The target is a c-type cytochrome from Pseudomonadota.

Target sequence: MKTLHLLAVCAALVLPASDARGEDAAAGEARYAETCINCHGKAGKGMASFPSIVGRDADYIADRLMQYRAREMVGPNSAIMMSWAEKLSDEEIANLAAYISATFQ

Starting antibody Fv, numbered sequentially along each chain: VH: QVQLVQSGAEVKKPGASVKVSCKASGYTFTDYLINWVRQATGQGLEWMGWIFLLSGTTGYAQKFQGRVTMTRNTSISTAYMELSSLRSEDTAVYYCARALDVFHPFTLDYWGQGTTVTVSS VL: QSVLTQPPSVSAAPGQKVTISCSGSSSNIGEFYVSWYQQLPGTAPKLLIYDDNKRPSGIPDRFSGSKSGTSATLGITGLQTGDEADYYCGTPDLSVDGPLVFGGGTKLTVL

Here is the predicted structure of the unmutated complex.
């Protein structure tokens, strides 16, 4: 009885958080460094022409990236973001949203 | 063979306007931003603004707000910069420069040859 | 008056090594990637380094870039007389009138 319960818990803990959720903040960090820093900065503070992304939750970031991928104009620099977002996967969006929301508070 | 070819030298009087053209070839024009940068004789580089060529969206340095207009004609792959109310301190070489890609809007990988604008009375 | 401070000039002999500094702040070099440009006499600038330390195609590996805190450095080894030029650092800035700022430039003389 005790060993069966421990094995079930160990099996559950051994099942890695696979990409079934699509949330990998480390992958989001790498993607952000590759493609986002030149506009939004290392800390997400933005610049005169590009808004800050600090203090946004993961749902807000993911929704905005999906809007850009769908070619929705949501602000003055939407056209640049639409060209950037064009080929983002759902997994990449989830990873970026996880990183940005967790890191830029 | 990315190439940016700018219009020829201009001599202007104070208070006039100048419009410099920048014709692009060897790449898909609308996939990129164009930045405009000027350089006075013996001086450094001064950023003026950018235009995203697909949408025509612009961003200008605050120093030039109200005096500069950046436009494009996508059918002839040409970007334009117009500077009004010219002063003697606007005497400079004016460059157009292409951004590396949409991830690098301020990394300038190809530059036009420059257009000398002289403002004198 | 540049937001990014570079030495006005540096010099070294052919075959030697030189470094060119670019001092900024947390609002520019500390926040964004740095690019470096070479301007040969009478020509337009040419991109040498981007994203702090990456070389575009065709730039030899004797050109290198690095960053520490709010300061960036261009390194040039195996100096050639053809390297005699003005060198500019450039980066975005979140605090000034335009998103892109340049250093004042450094004249490299190869003696």
């Amino acid at each position: 009885m005790k060993t069966l319960h421990l094995l079930a818990v160990c099996a559950a803990l051994v099942l890695p958080a696979s990409d079934a959720r699509g949330e990998d903040a480390a992958a989001g960090e790498a993607r952000y460094a590759e493609t986002c820093i030149n506009c939004h900065g290392k800390a997400g503070k933005g610049m005169a022409s590009f808004p800050s992304i600090v203090g946004r939750d993961a749902d807000y970031i993911a929704d905005r990236l999906m809007q850009y991928r769908a070619r929705e104009m949501v602000g003055p620099n939407s056209a640049i973001m639409m060209s950037w977002a064009e080929k983002l996967s759902d997994e990449e969006i989830a990873n970026l949203a996880a990183y940005i929301s967790a890191t830029f508070q | 063979q990315v190439q940016l070819v700018q219009s020829g030298a201009e001599v202007k009087k104070p208070g006039a306007s100048v419009k410099v053209s920048c014709k692009a070839s060897g790449y898909t024009f609308t996939d990129y931003l164009i930045n405009w940068v000027r350089q006075a004789t013996g001086q450094g580089l001064e950023w003026m603004g950018w235009i995203f060529l697909l949408s025509g969206t612009t961003g200008y340095a605050q120093k030039f707000q109200g005096r500069v207009t950046m436009t494009r004609n996508t059918s002839i792959s040409t970007a334009y910069m117009e500077l009004s109310s010219l002063r003697s301190e606007d005497t400079a070489v004016y460059y157009c420069a292409r951004a590396l890609d949409v991830f690098h809007p301020f990394t300038l990988d190809y530059w036009g040859q420059g257009t000398t604008v002289t403002v004198s009375s | 008056q540049s937001v990014l401070t570079q030495p006005p000039s540096v010099s070294a002999a052919p075959g030697q090594k030189v470094t060119i500094s670019c001092s900024g702040s947390s609002s520019n070099i500390g926040e964004f990637y740095v690019s470096w440009y070479q301007q040969l006499p009478g020509t337009a600038p040419k991109l040498l380094i981007y994203d702090d330390n990456k070389r575009p195609s065709g730039i030899p590996d004797r050109f290198s870039g690095s960053k520490s805190g709010t300061s960036a450095t261009l390194g040039i080894t195996g100096l050639q007389t053809g390297d005699e030029a003005d060198y500019y650092c450039g980066t975005p800035d979140l605090s000034v009138d335009g998103p892109l700022v340049f250093g004042g430039g450094t004249k490299l003389t190869v003696l």

All structures and binding outcomes here are computed, not measured.

## Mutant 1: heavy-chain F106Q

What happens when heavy-chain F106Q replaces an aromatic ring in CDR-H3 with a polar amide?

Prediction: Binding stays about the same. Phe106 rests against the target's Met47 and Phe50, whereas Gln106 only grazes Met47. Losing that packing costs little, which suggests that the ring is not essential. The starting design remains the running best.

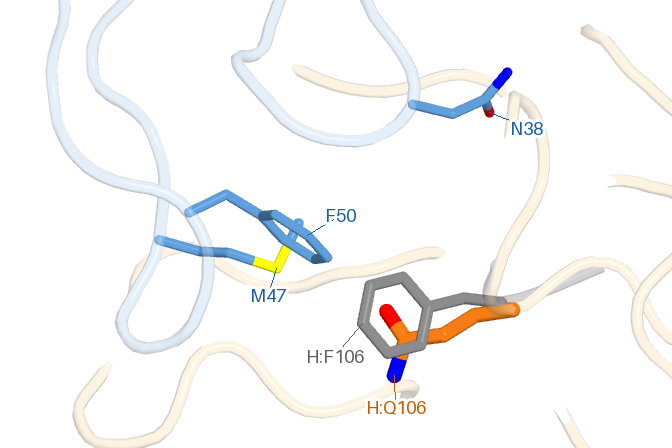
Heavy-chain F106Q, with the old side chain in gray, the new one in orange, and target Asn38, Met47 and Phe50 in blue. Throughout, dashed lines are the polar contacts of just the one model drawn; the text follows the consensus of the predictions, so the two can differ.

## Mutant 2: heavy-chain S55W

How does the design respond to a much larger side chain in CDR-H2, from heavy-chain S55W?

Prediction: There is no clear gain or loss. Ser55 just reaches the target's Ala79, while Trp55 lies against both Ala79 and Met82. The added hydrophobic contact brings no evident benefit, so serine stays.

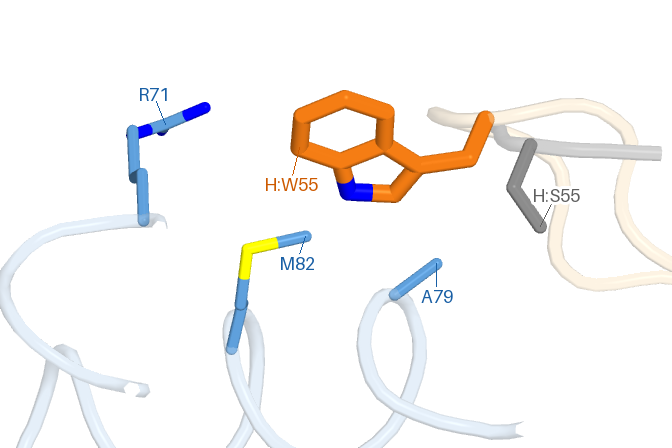
Heavy-chain S55W beside target Arg71, Ala79 and Met82.

## Mutant 3: heavy-chain V102I

Does one extra carbon in CDR-H3, from heavy-chain V102I, make a difference?

Prediction: The mutant is level with the running best. Val102 contacts the target's Ser83 and Trp84, and Ile102 meets Ile80 instead. Elsewhere, heavy-chain Trp50 gains contact with target Ser49, and light-chain Asp51 loses its hydrogen bond to target Asn38. These shifts may cancel out, and the change is dropped.

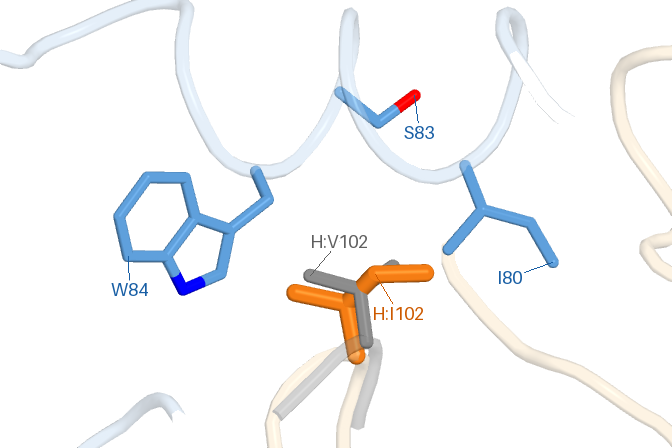
Heavy-chain V102I with target Ile80, Ser83 and Trp84.

## Mutant 4: heavy-chain F106Y

What if heavy-chain F106Y keeps the CDR-H3 ring and adds a hydroxyl?

Prediction: Binding is essentially unchanged. Tyr106 covers the target's Met47 and Phe50 as phenylalanine does, and neighboring heavy-chain Pro105 now also meets Phe50. With glutamine and tyrosine both tolerated, this position appears permissive. Phe106 is retained.

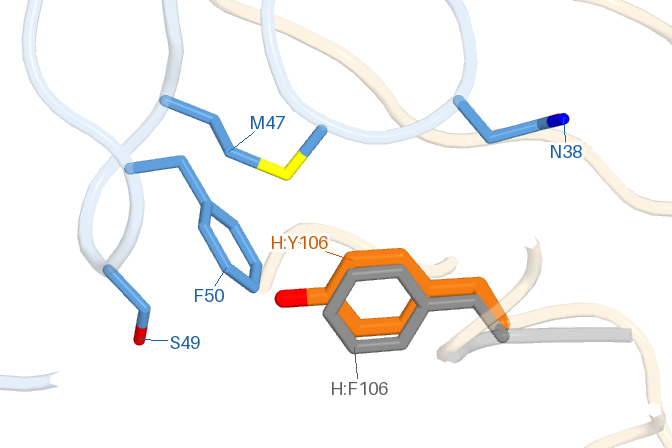
Heavy-chain F106Y near target Asn38, Met47, Ser49 and Phe50.

## Mutant 5: light-chain F32Y

What does the same added hydroxyl do in CDR-L1, through light-chain F32Y?

Prediction: It makes little difference. Tyr32 preserves the ring's contacts with target Gly41 and Met47 and adds a hydrogen bond to the backbone of Gly46. A hydroxyl gives up bonds to water when it joins an interface, which may offset the new bond. The running best keeps Phe32.

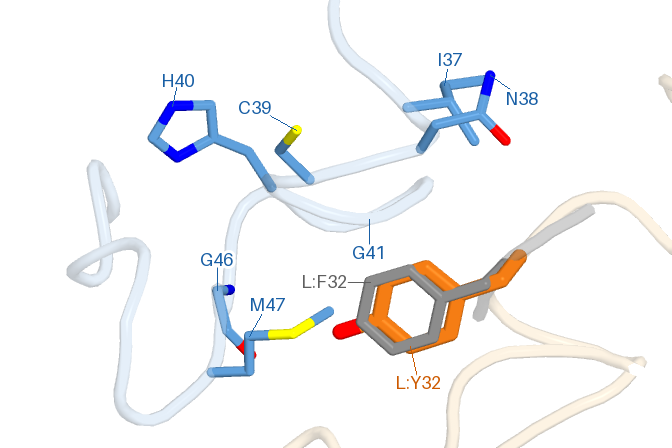
Light-chain F32Y among target residues including Gly41, Gly46 and Met47.

## Mutant 6: heavy-chain F106L and light-chain Y33E

How does the antibody fare with both heavy-chain F106L in CDR-H3 and light-chain Y33E in CDR-L1?

Prediction: This mutant is predicted to bind worse, and neither change is kept. In the running best, heavy-chain Phe106 sits on target Met47 and Phe50, while light-chain Tyr33 leans on target Ile37 and hydrogen-bonds to the backbone of Ala33. The mutant cannot be placed reliably on the target, so its contacts are unknown. The earlier tolerance at position 106 points toward Y33E as the cause, but neither change is tested alone.

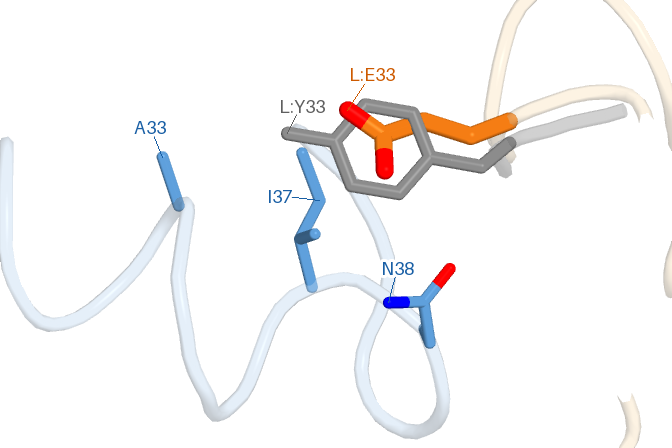
Light-chain Y33E with target Ala33, Ile37 and Asn38.

## Mutant 7: light-chain D51Y

What follows when light-chain D51Y exchanges a small acidic residue in CDR-L2 for an aromatic one?

Prediction: The result is a large predicted loss, so Asp51 stays. Its carboxylate accepts a hydrogen bond from the target's Asn38. Tyrosine may be too bulky to reproduce that arrangement, although there is no dependable model of the mutant complex to confirm this.

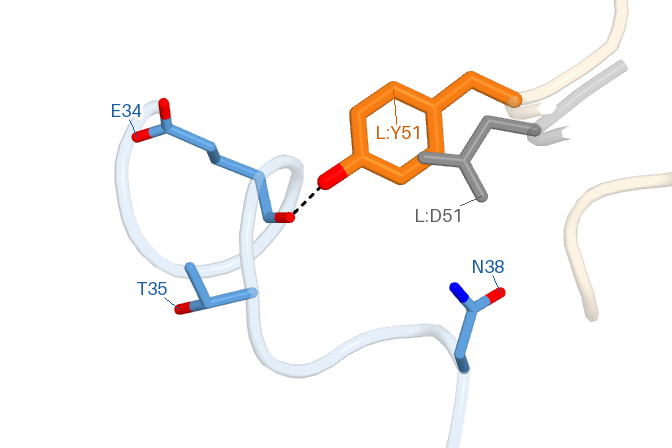
Light-chain D51Y beside target Glu34, Thr35 and Asn38.

## Mutant 8: heavy-chain W50Y

Does it matter if heavy-chain W50Y trades one aromatic residue for another in CDR-H2?

Prediction: Binding holds roughly steady. Trp50 presses against the target's Ile80, whereas Tyr50 contacts Ser49 and hydrogen-bonds to it. The new interaction plausibly compensates for the old one, and tryptophan remains in the running best.

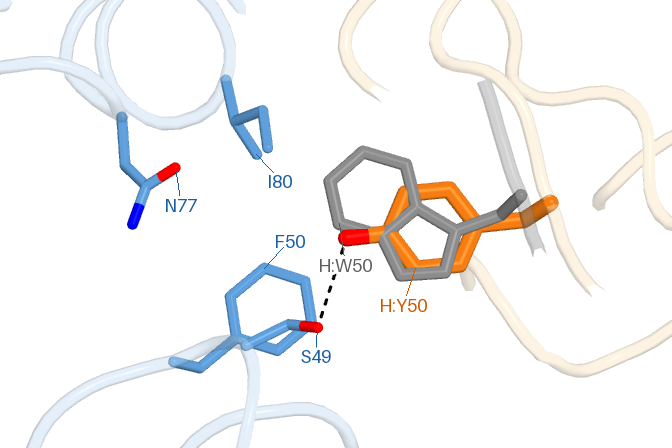
Heavy-chain W50Y with target Ser49, Phe50, Asn77 and Ile80.

## Mutant 9: heavy-chain L33I and light-chain E31R

What comes of pairing heavy-chain L33I in CDR-H1 with light-chain E31R in CDR-L1?

Prediction: The pair is predicted to weaken binding greatly and is discarded. Heavy-chain Leu33 only brushes target Ile80. Light-chain Glu31 is more involved, fitting against target Gly41 and Ala43, pairing backbone to backbone with Lys42, and hydrogen-bonding to the backbone of Ala43. Reversing its charge beside a lysine-bearing loop could be the problem. However, the mutant has no trustworthy bound structure, and the effects of the two changes cannot be separated.

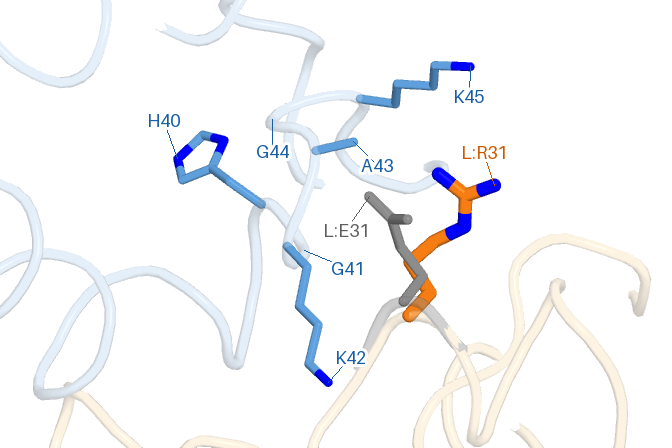
Light-chain E31R alongside the target stretch from His40 to Lys45.

## Mutant 10: heavy-chain T57V

What is the effect of heavy-chain T57V, which turns a hydroxyl in CDR-H2 into a methyl group?

Prediction: The effect is negligible. Threonine and valine are similar in shape, and both merely skim the target's Pro76 and Asn77. Such light contact probably does little to distinguish them, and the change is not carried forward.

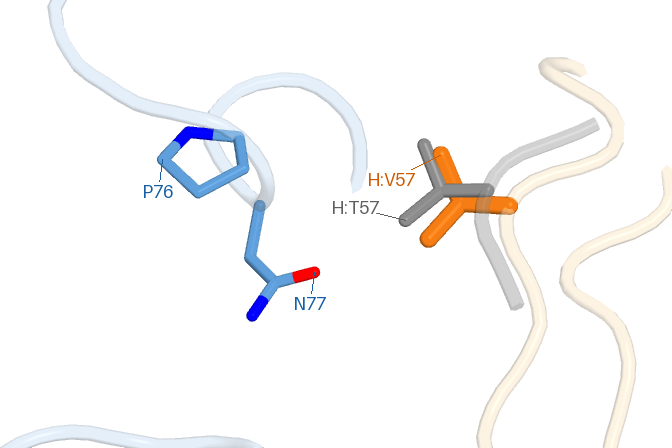
Heavy-chain T57V near target Pro76 and Asn77.

## Mutant 11: light-chain G98E

What happens when light-chain G98E puts an acidic side chain into CDR-L3?

Prediction: The mutant is predicted to bind better and becomes the running best. Gly98 has no consistent contact with the target, and Glu98 itself only grazes Met47. Its neighbor, light-chain Asp97, now settles against target Ala48 and hydrogen-bonds to its backbone. The benefit may therefore be indirect: replacing a flexible glycine could favor a loop shape that presents Asp97 to the target.

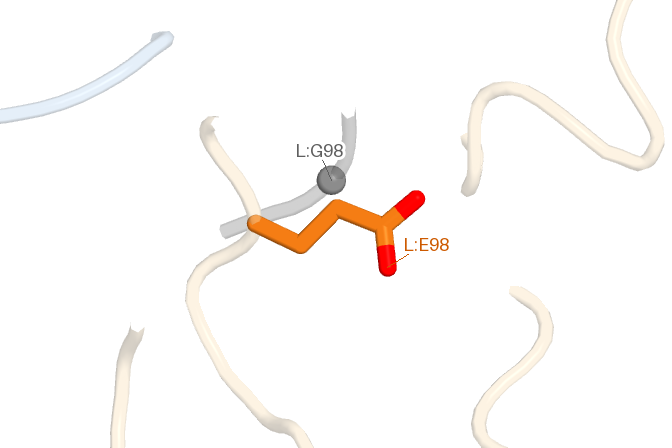
Light-chain G98E, with no target residue close enough to be drawn.

## Mutant 12: heavy-chain W50L

With light-chain Glu98 in place, how does an aliphatic side chain in CDR-H2, from heavy-chain W50L, perform?

Prediction: This version is predicted to bind far worse, and Trp50 is kept. Tryptophan lies against target Ile80, but where leucine would sit is unclear because the modelled complex is uncertain. Since tyrosine is tolerated here in an earlier background, the position seems to need a broad aromatic ring more than hydrophobicity alone.

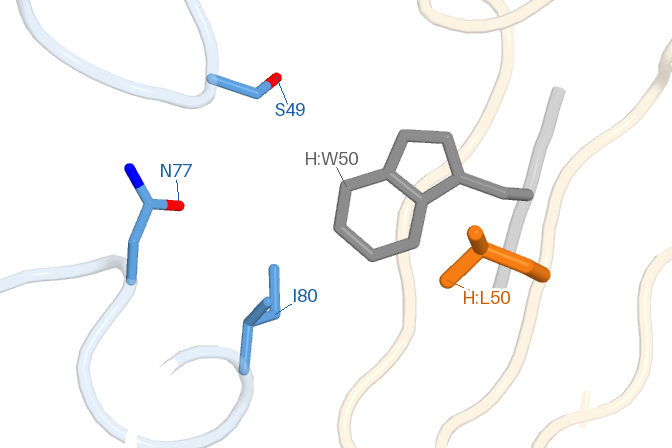
Heavy-chain W50L with target Ser49, Asn77 and Ile80.

## Mutant 13: heavy-chain F103P

What does heavy-chain F103P do by replacing an aromatic residue in CDR-H3 with proline?

Prediction: It is predicted to strengthen binding, and it joins light-chain G98E in the running best. Pro103 retains phenylalanine's contacts with target Thr35 and Trp84. Its backbone also hydrogen-bonds to target Asn38, and heavy-chain Val102 meets Trp84. Those two interactions appear in the starting design but are missing just before this change. Proline restricts the backbone, so it may steady the loop in a shape that supports both.

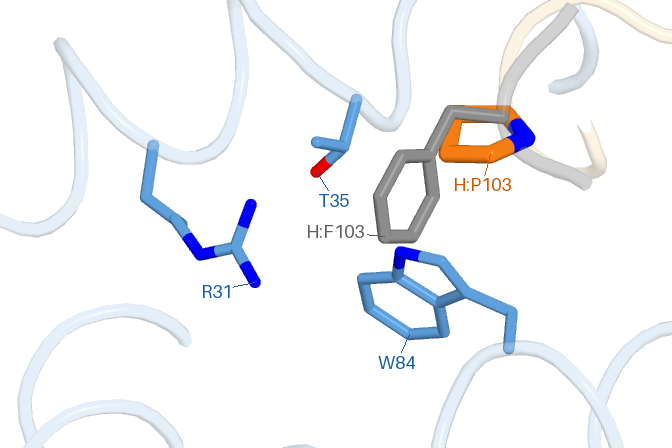
Heavy-chain F103P beside target Arg31, Thr35 and Trp84.

## Mutant 14: heavy-chain L33F and T57D

How do heavy-chain L33F in CDR-H1 and heavy-chain T57D in CDR-H2 fare together?

Prediction: They give a predicted gain, and both enter the running best. Phe33 rests against target Ile80, which leucine hardly reaches. Position 57 stays peripheral, with threonine brushing target Asn77 and aspartate brushing Asn77 and Ala79. Elsewhere, heavy-chain His104 gains a hydrogen bond to target Asn38, and light-chain Glu31 gains packing against target Lys42. Fuller coverage of hydrophobic Ile80 is a plausible explanation, but neither change can be credited alone.

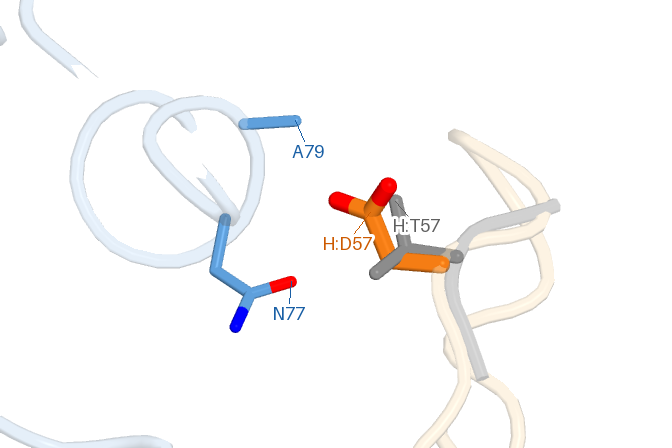
Heavy-chain T57D near target Asn77 and Ala79.

## Mutant 15: light-chain Y33R

What if light-chain Y33R places a long, positively charged side chain in CDR-L1?

Prediction: The change brings a predicted loss, so Tyr33 stays. Arginine keeps the hydrogen bond to the backbone of target Ala33 and the contact with Ile37, but no longer packs against Ala33. Light-chain Asp51 also loses its bond to target Asn38. That bond disappears in heavy-chain V102I without a net penalty, so poorer packing or the new charge may contribute here.

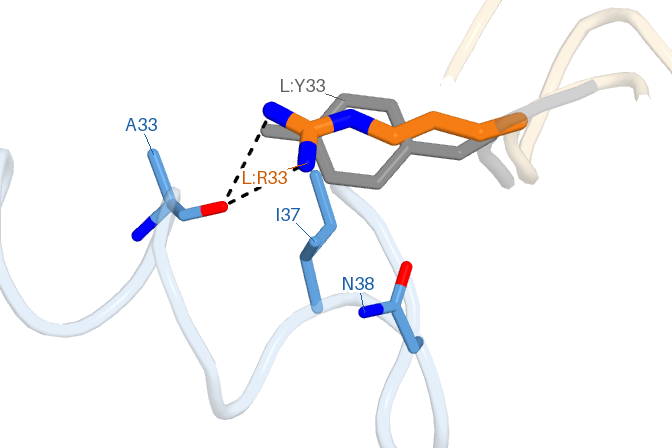
Light-chain Y33R with target Ala33, Ile37 and Asn38.

## The overall best and what this target wants

The overall best is mutant 14, which carries heavy-chain L33F, T57D and F103P with light-chain G98E. It is predicted to bind far better than the starting design, and its interface is modelled with confidence.

Final sequence: VH: QVQLVQSGAEVKKPGASVKVSCKASGYTFTDYFINWVRQATGQGLEWMGWIFLLSGDTGYAQKFQGRVTMTRNTSISTAYMELSSLRSEDTAVYYCARALDVPHPFTLDYWGQGTTVTVSS VL: QSVLTQPPSVSAAPGQKVTISCSGSSSNIGEFYVSWYQQLPGTAPKLLIYDDNKRPSGIPDRFSGSKSGTSATLGITGLQTGDEADYYCGTPDLSVDEPLVFGGGTKLTVL

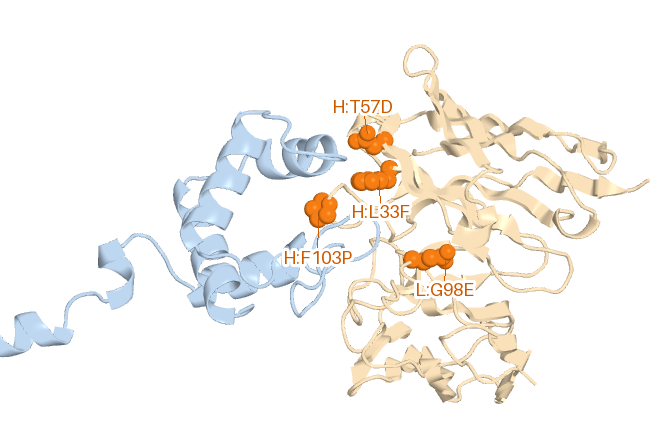
The whole final complex, with the target in pale blue, the binder in pale orange, and side chains that differ from the start as orange spheres.

On the heavy chain, the predictions favor aromatic residues at positions 33, 50 and 52 around the target's helical Ile80. In CDR-H3, they favor proline at 103 against target Thr35 and Trp84, with Val102 alongside. Target Asn38 calls for polar partners, supplied by the backbone of heavy-chain Pro103, by heavy-chain His104 and by light-chain Asp51.

On the light chain, they favor keeping Glu31 against the target loop from Gly41 to Ala43, and Tyr33 against target Ala33 and Ile37. Glutamate is preferred to glycine at 98, apparently helping Asp97 reach target Ala48. Nonpolar light-chain Phe32, Pro92, Leu94 and Pro99 surround target Met47, together with the more replaceable heavy-chain Phe106.

The predictions argue against leucine at heavy-chain 50, tyrosine at light-chain 51 and arginine at light-chain 33. Light-chain E31R and Y33E are also suspect, though each appears only with a second change. Extra bulk at heavy-chain 55 or an extra hydrogen bond from light-chain 32 offers no clear predicted benefit.